The surface of this bacterial nuclear transport factor 2 family protein poses a mixed chemical problem. A strand offers backbone hydrogen bonds, while the helices and loops beside it intersperse hydrophobic side chains with charged and polar ones. A binder has to cover the greasy parts while compensating the polar groups for any water it displaces. None of the binders described here has been made or tested, and their structures and binding effects are all predictions.

Target sequence: MTVLFDDRSDDELLLIFEPMMENCLAGSNEIDHARHVRDFTDRLRNIVTRENLESQCADYQPRLGRFGKREFVCLFRRESSVAVVWRQFFTNSEDEFVNQANFVLVDGRVLIDHCLVC

Starting design, a 93-residue minibinder: SLRRLIARLLASTDEEEQRRLARELLRRVYGVEPTEQLAKMVVNFAAQLRRRARAAISSGSASSAEAEREAEEQLEDFLLGGSWVIARAPSSQ

Predicted structure:
Amino acid sequence: MTVLFDDRSDDELLLIFEPMMENCLAGSNEIDHARHVRDFTDRLRNIVTRENLESQCADYQPRLGRFGKREFVCLFRRESSVAVVWRQFFTNSEDEFVNQANFVLVDGRVLIDHCLVC
Amino acid sequence: SLRRLIARLLASTDEEEQRRLARELLRRVYGVEPTEQLAKMVVNFAAQLRRRARAAISSGSASSAEAEREAEEQLEDFLLGGSWVIARAPSSQ
């Protein structure tokens, strides 16, 4: 049986990952915990609680504003995951940020297991 | 080492020391000076882990050593495997 990631081109994978990341960031922008963690693994959901999200938003939003556009940079295929890197912008900053996320397959579903914007 | 700092943070009862250790942990993991708010997030999560550890010991579901090890592992996973927005503190020189 071929695993989902091995059967798909980079462009096909991005068609799956892009809306997931867009939803995740929209959840953060709106401070909507359920939306933010919708596609997270159980492990990541246990870490990113409502209180965690609220605290991070209280930190970055006054300084940076909201997540804005993302520009795809590259992806990296692993045995059981795919990491994606985007150039990330915020509405109130001229700096370019790195948005890196790790996508995994759990019971046939694609989920986010890590996300770091720095 | 990162694990030594984690253990020290979890063992500390002094709020100012906890904040210093949290900042050092974030500096080591992410390479930038964290904001006070991010440091407070780490301190607050550590406090939650201490409460969980005390409850597990009190209920008999874990020995003191097991509860301490679990708290250290969970704090490490929080720092390394969590979801973060990390940016240089504003006005840093």
């Amino acid at each position: 049986m071929t695993v989902l990631f091995d059967d798909r081109s980079d462009d096909e994978l991005l068609l799956i990952f892009e809306p997931m990341m867009e939803n995740c960031l929209a959840g953060s922008n709106e401070i909507d915990h359920a939306r933010h963690v919708r596609d997270f693994t159980d492990r990541l959901r246990n870490i990113v609680t409502r209180e965690n999200l609220e605290s991070q938003c209280a930190d970055y939003q006054p300084r940076l504003g909201r997540f804005g556009k993302r520009e795809f940079v590259c992806l990296f295929r692993r045995e059981s995951s795919v990491a994606v890197v985007w150039r990330q912008f915020f509405t109130n900053s001229e700096d370019e940020f790195v948005n890196q996320a790790n996508f995994v397959l759990v019971d046939g579903r694609v989920l986010i297991d890590h996300c770091l914007v720095c | 080492s990162l694990r030594r700092l984690i253990a020290r943070l979890l063992a500390s009862t002094d709020e100012e020391e906890q904040r210093r250790l949290a900042r050092e942990l974030l500096r080591r993991v992410y390479g930038v000076e964290p904001t006070e708010q991010l440091a407070k997030m780490v301190v607050n999560f550590a406090a939650q882990l201490r409460r969980r550890a005390r409850a597990a010991i009190s209920s008999g579901s874990a020995s003191s050593a097991e509860a301490e090890r679990e708290a250290e592992e969970q704090l490490e996973d929080f720092l390394l495997g969590g979801s973060w927005v990390i940016a240089r503190a504003p006005s840093s020189q």

In the starting model, a short binder strand, Ser83 to Ile86, pairs with the target's backbone at Cys115 and Val117. The binder's third helix lays Leu38 and Met41 along the target helix running through Asn52 and Asp59, and its fourth helix presents Asp77 and Phe78 to target Arg43 and Ile47. Each variant is made from the running best, initially this design, and compared with it.

The first variant combines F78L and A87D, and its predicted affinity is higher. In the binder's fourth helix, leucine rests against target Ile47 as phenylalanine did. In the loop after the strand, alanine touched only target Phe97, whereas aspartate also reaches target Leu64 and forms a salt bridge with target Arg63. That charge pairing plausibly explains the gain, although the two mutations are not separated here. Both are carried forward.

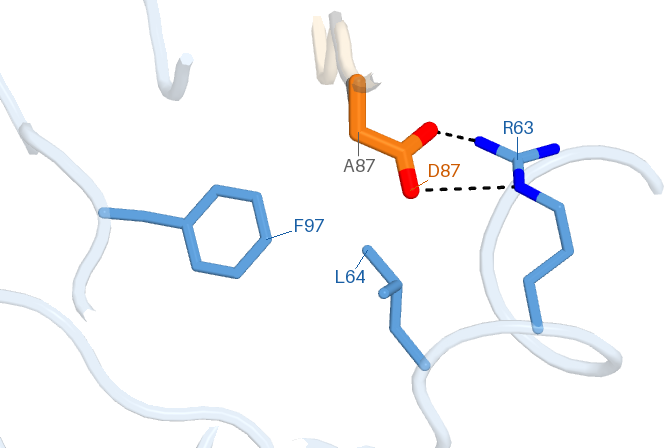
The A87D mutation beside target Arg63, Leu64 and Phe97, with the old side chain in gray, the new one in orange and target residues in blue. In every panel, a dashed line is a polar contact in that particular model; the text goes by what most predictions agree on, which may be fewer bonds.

A89R, in the same loop, is predicted to boost binding. Alanine had no lasting contact with the target, but the long arginine reaches across to form a salt bridge with target Asp95, hydrogen-bond to target Ser93 and lie against target Phe97. These gains appear to outweigh the cost of bringing a positive charge near target Arg63. This variant becomes the running best.

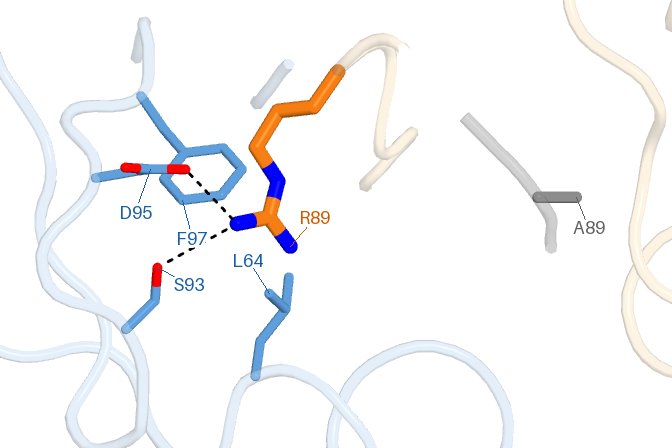
A89R with target Leu64, Ser93, Asp95 and Phe97, the old binder superimposed on the new pose.

With D77F, the design is far less likely to bind, by the model. The binder's Asp77, in the fourth helix, forms a salt bridge with target Arg43 and touches target Ile47. Phenylalanine might suit the isoleucine, but it cannot supply the negative charge, which is a likely reason for the loss. The variant cannot be placed reliably on the target, so its new contacts are unknown.

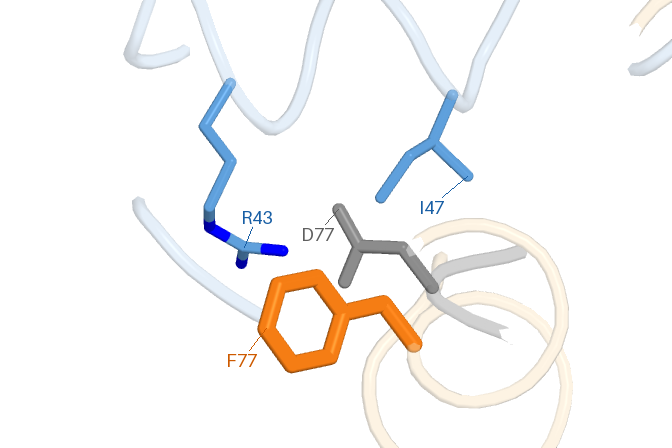
D77F shown with target Arg43 and Ile47.

Pairing Q48H with G82Y is expected to reduce affinity sharply. The binder's Gln48, in the third helix, has no persistent target contact, while its Gly82 links the fourth helix to the strand and hydrogen-bonds through its backbone to target His114. No dependable complex emerges. Suspicion falls on position 82, because glycine fits tight spaces and backbone angles that tyrosine cannot, but either mutation could contribute.

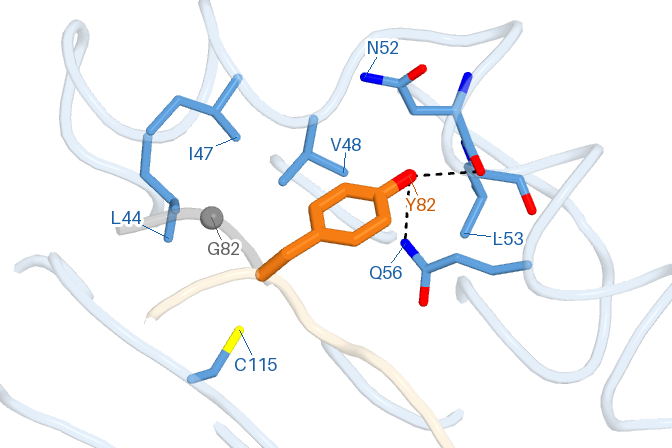
G82Y among target Leu44, Ile47, Val48, Asn52, Leu53, Gln56 and Cys115.

Predicted affinity is much lower for L38F. From the binder's third helix, leucine nestles against target Gln56 and Asp59, a reminder that polar residues also have carbon atoms to pack against. Phenylalanine holds no steady contact there, and a new one between binder Ile86 and target Leu116 does not compensate. The rigid, flat ring probably fits this spot less well than a branched chain.

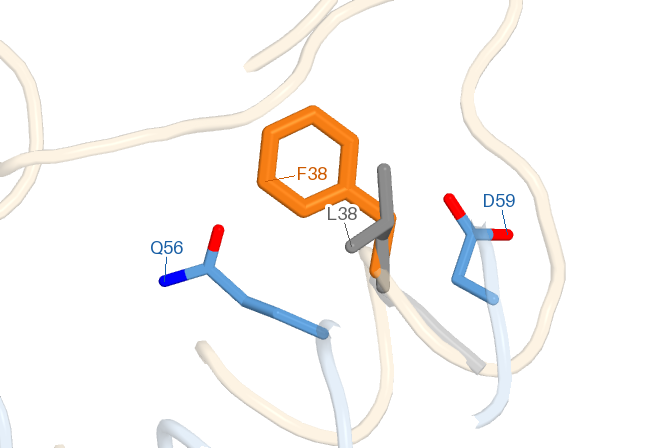
L38F next to target Gln56 and Asp59.

G82L alone is predicted to diminish binding greatly. The model gives no trustworthy arrangement in which to check the backbone bond to target His114. Since binder Gln48 is unchanged this time, replacing the glycine is enough to do the damage. Leucine and tyrosine together suggest that this turn lacks room for a bulky side chain, needs glycine's flexibility, or both.

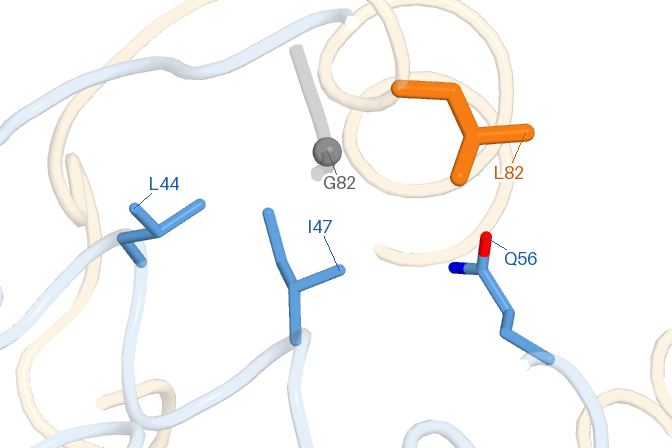
G82L with target Leu44, Ile47 and Gln56, the variant superimposed on the earlier design's pose.

R88Q leaves predicted affinity about the same. Arginine and glutamine at this binder loop position both lean on target Cys118, so the contact seems to need some side-chain length but no positive charge. The running best keeps Arg88.

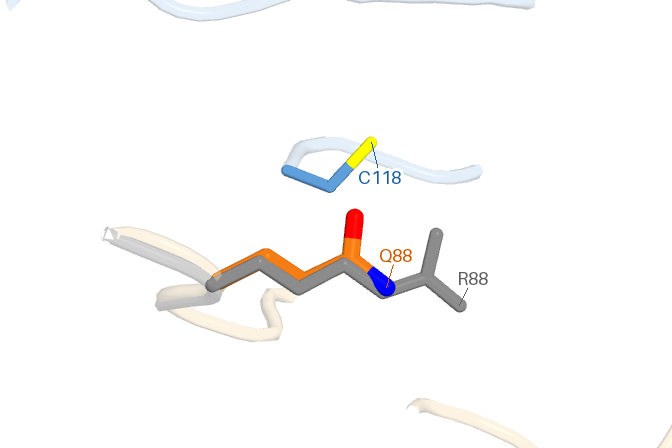
R88Q alongside target Cys118.

The L78Y variant is less likely to bind, by the model. Tyrosine preserves leucine's contact with target Ile47 and adds a hydrogen bond to target Asn52. However, binder Met41 loses its packing against that asparagine, binder Asp77 parts from target Ile47, and binder Arg89 loses its bond to target Ser93. The new hydrogen bond apparently does not repay the disturbance around it.

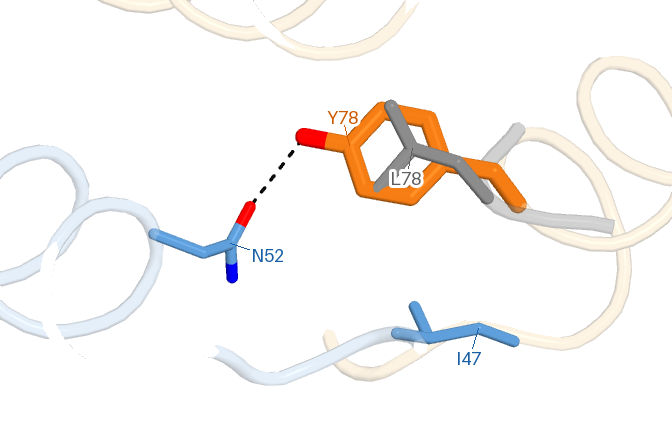
L78Y with target Ile47 and Asn52.

D87E adds just one methylene group, yet it is expected to reduce affinity severely. Glutamate retains the salt bridge to target Arg63 and touches target Phe97, but brings its negative charge close to target Asp95. Nearby, binder Arg88 leaves target Cys118, and binder Arg89 loses its bond to target Ser93 and its packing against Asp95. Where the charge sits evidently matters as well as its sign.

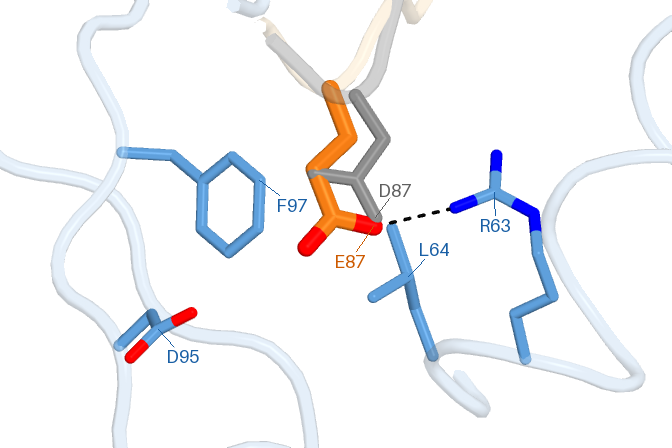
D87E amid target Arg63, Leu64, Asp95 and Phe97.

Together, I86W and D87A give a far lower predicted affinity. In the running best, binder Ile86 pairs backbone to backbone with target Val117, and binder Asp87 bridges to target Arg63. Alanine cannot form that bridge, and a bulky tryptophan may disturb the strand pairing. With the variant's position on the target uncertain, the blame cannot be divided.

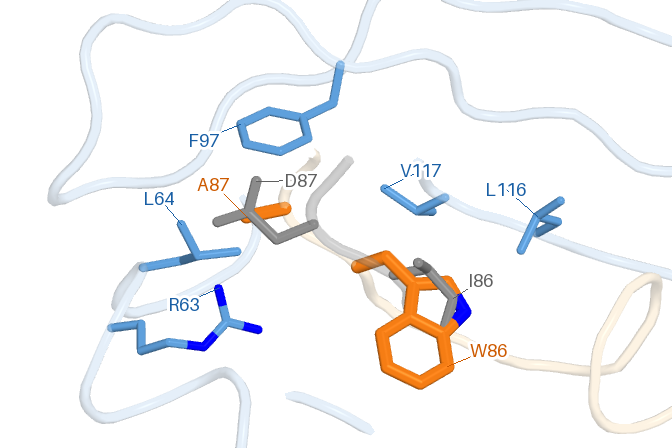
I86W and D87A with target Arg63, Leu64, Phe97, Leu116 and Val117.

The model makes binding much less likely after M41N. Methionine stretches from the binder's third helix across target Asn52, Ser55 and Gln56. The shorter asparagine hydrogen-bonds to Asn52 and still touches Ser55, but no longer reaches Gln56. An amide must give up water to make such bonds, so they may be a poor exchange for methionine's nonpolar coverage.

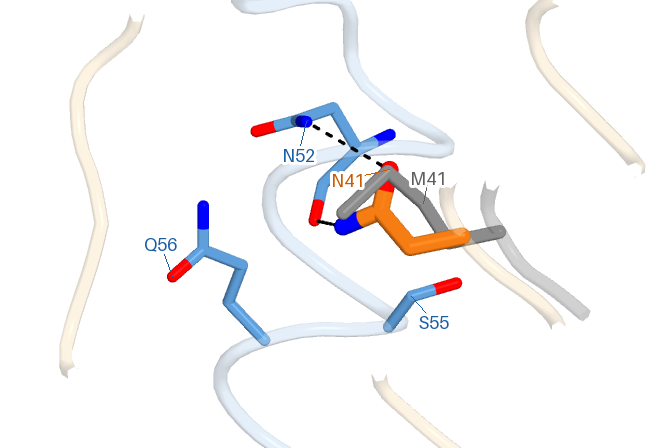
M41N facing target Asn52, Ser55 and Gln56.

A variant carrying G81A and W84M is predicted to diminish binding. The backbone hydrogen bonds survive, from binder position 81 to target Arg43 and from binder position 84 to target Cys115 and Val117. What disappears is the tryptophan's contact with target Gln56, and new contacts elsewhere, including binder Phe45 with target Ile47, do not offset the change. The missing ring, the added methyl at the helix end, or both may be responsible.

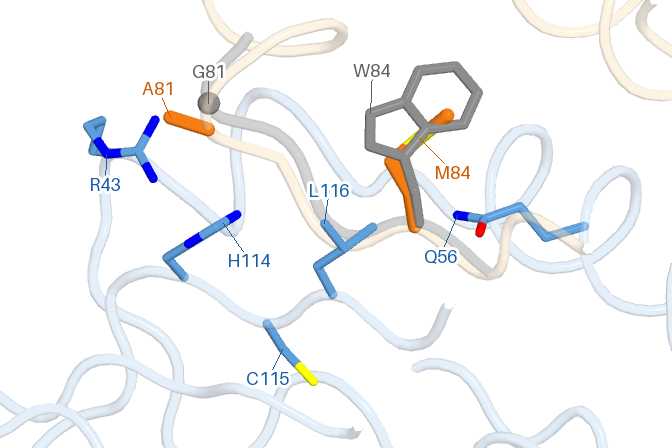
G81A and W84M with target Arg43, Gln56, His114, Cys115 and Leu116.

When M41N is combined with R89V, predicted affinity falls steeply. The mutations remove the binder methionine that covers target Asn52, Ser55 and Gln56, and the arginine that engages target Ser93, Asp95 and Phe97. No convincing bound structure results. M41N causes a large drop alone, so this variant says little about the separate cost of valine.

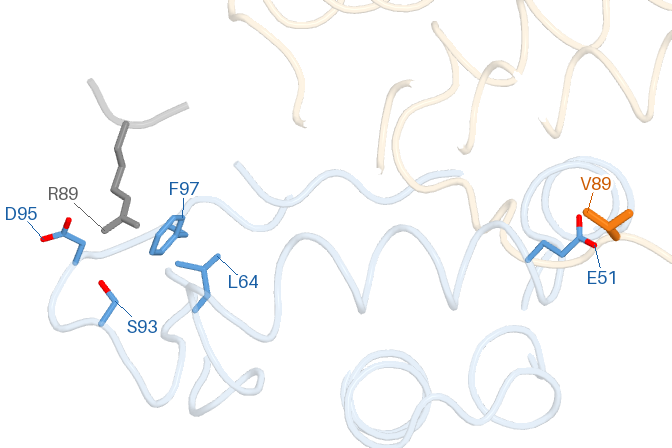
R89V with target Glu51, Leu64, Ser93, Asp95 and Phe97, the variant overlaid on the earlier design's pose.

D77W with V85L is expected to reduce affinity by a wide margin. Tryptophan, like phenylalanine before it, removes the charge that pairs with target Arg43. On the binder's strand, Val85 sits against target Tyr60 and makes a backbone hydrogen bond to target Gln56; leucine is longer and generally less inclined to form strands. The complex is too uncertain to inspect, and losing the aspartate could be sufficient explanation.

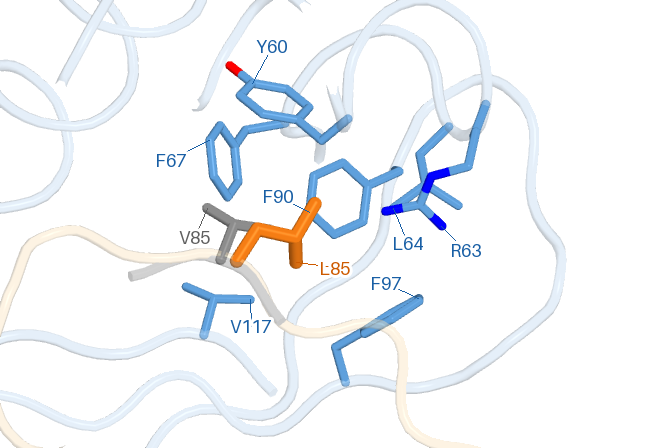
V85L surrounded by target Tyr60, Arg63, Leu64, Phe67, Phe90, Phe97 and Val117.

F45Q plus R89E makes the design far less likely to bind, by the model. Binder Phe45, in the third helix, only grazes target Asn46 and Ile47, whereas binder Arg89 forms a salt bridge with target Asp95. Glutamate would set like charges against each other there. That is the more obvious cause, but the mutations come together and yield no reliable placement.

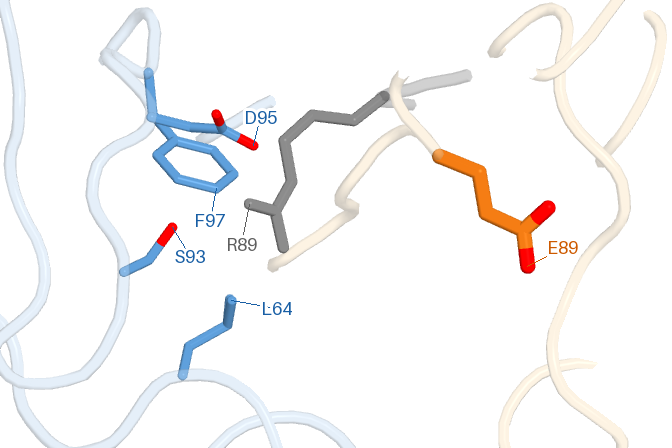
R89E near target Leu64, Ser93, Asp95 and Phe97.

L80A lowers predicted affinity. Both leucine and alanine at this position in the binder's fourth helix merely brush target His114, and binder Phe45 actually gains contact with target Ile47. The contacts do not explain the result; perhaps leucine supports the binder's own fold.

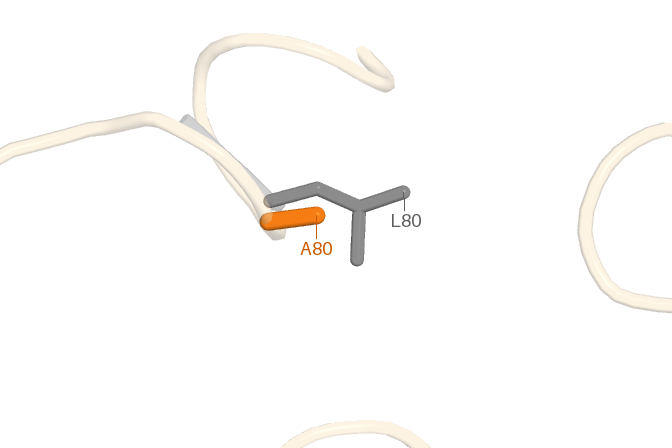
L80A, with no target residue near enough to be drawn.

Y30F and L78M together are expected to enhance affinity. Losing the hydroxyl at position 30, in the binder's second helix, leaves only a glancing contact with target Leu116. Methionine takes over leucine's place against target Ile47, while binder Asp77 loses touch with that residue. A flexible methionine may fit more comfortably, but the contacts show no clear cause and neither mutation is tried alone. Both enter the running best.

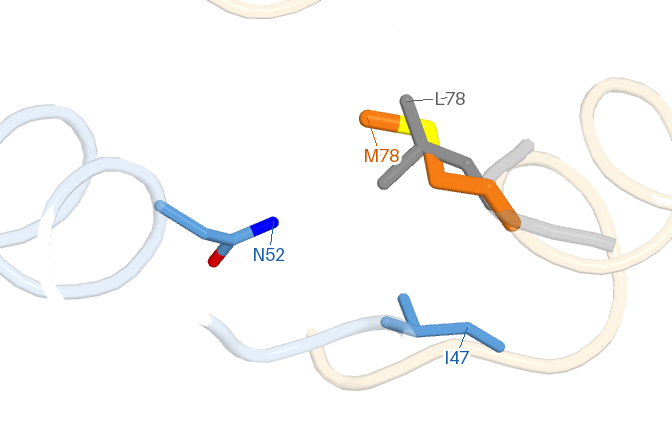
L78M beside target Ile47 and Asn52.

For D87H with R88V, predicted affinity is far lower. Histidine hydrogen-bonds to target Arg63 and touches target Leu64 and Phe97, but the aspartate's salt bridge is gone. Valine fails to maintain the contact with target Cys118, and binder Arg89 loses its hold on target Ser93 and Asp95, salt bridge included. The pair seems to unsettle the whole loop.

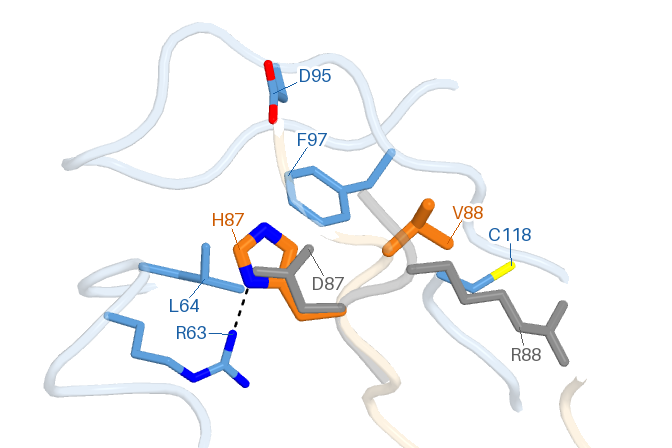
D87H and R88V with target Arg63, Leu64, Asp95, Phe97 and Cys118.

D87W is predicted to diminish binding. The large ring spreads over target Tyr60, Arg63, Leu64, Phe97 and Cys118, at the price of the salt bridge to Arg63. Binder Arg88 also loses target Cys118, and binder Arg89 its bond to target Ser93. Broader packing appears not to replace the interactions that aspartate supports, and the running best stands.

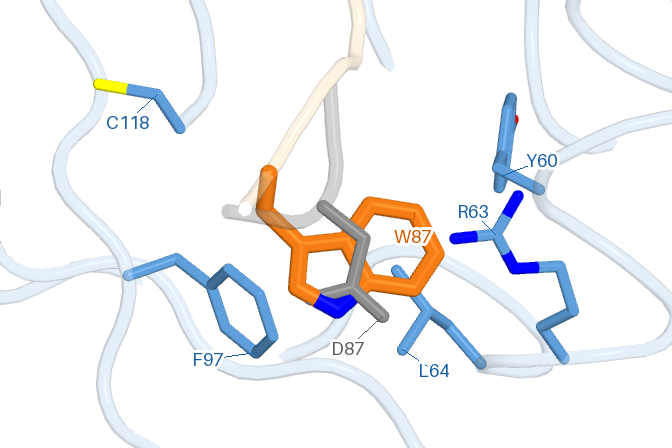
D87W against target Tyr60, Arg63, Leu64, Phe97 and Cys118.

The best design overall therefore carries Y30F, F78M, A87D and A89R relative to the start. Its predicted affinity is far higher than the starting design's, and its interface is modelled with confidence.

Final sequence: SLRRLIARLLASTDEEEQRRLARELLRRVFGVEPTEQLAKMVVNFAAQLRRRARAAISSGSASSAEAEREAEEQLEDMLLGGSWVIDRRPSSQ

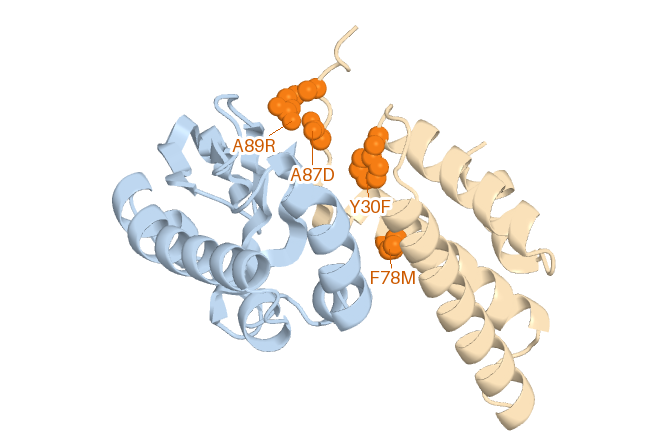
The whole final complex, with the target in pale blue, the binder in pale orange and side chains that differ from the start as orange spheres.

For this target, the predictions favor a binder strand whose positions 84 and 86 pair with the backbone of target Cys115 and Val117, entered through a glycine at 82. Charged side chains flank that strand: binder Asp77 for target Arg43, a short acidic Asp87 for target Arg63, and a long basic Arg89 for target Asp95 and Ser93. Against the target's helices, they favor nonaromatic hydrophobic residues, with leucine at binder position 38, methionine at 41, and methionine or leucine at 78. Binder Leu80 is worth keeping, as is the combination of Gly81 and Trp84, while position 88 accepts either arginine or glutamine.

The predictions argue against bulk at binder position 82, aromatic rings in place of Leu38 or Asp77, tyrosine at 78, a short polar residue at 41, and replacing Asp87, even with glutamate. Extra hydrogen bonds or packing are best avoided when they displace the interactions already holding this interface together.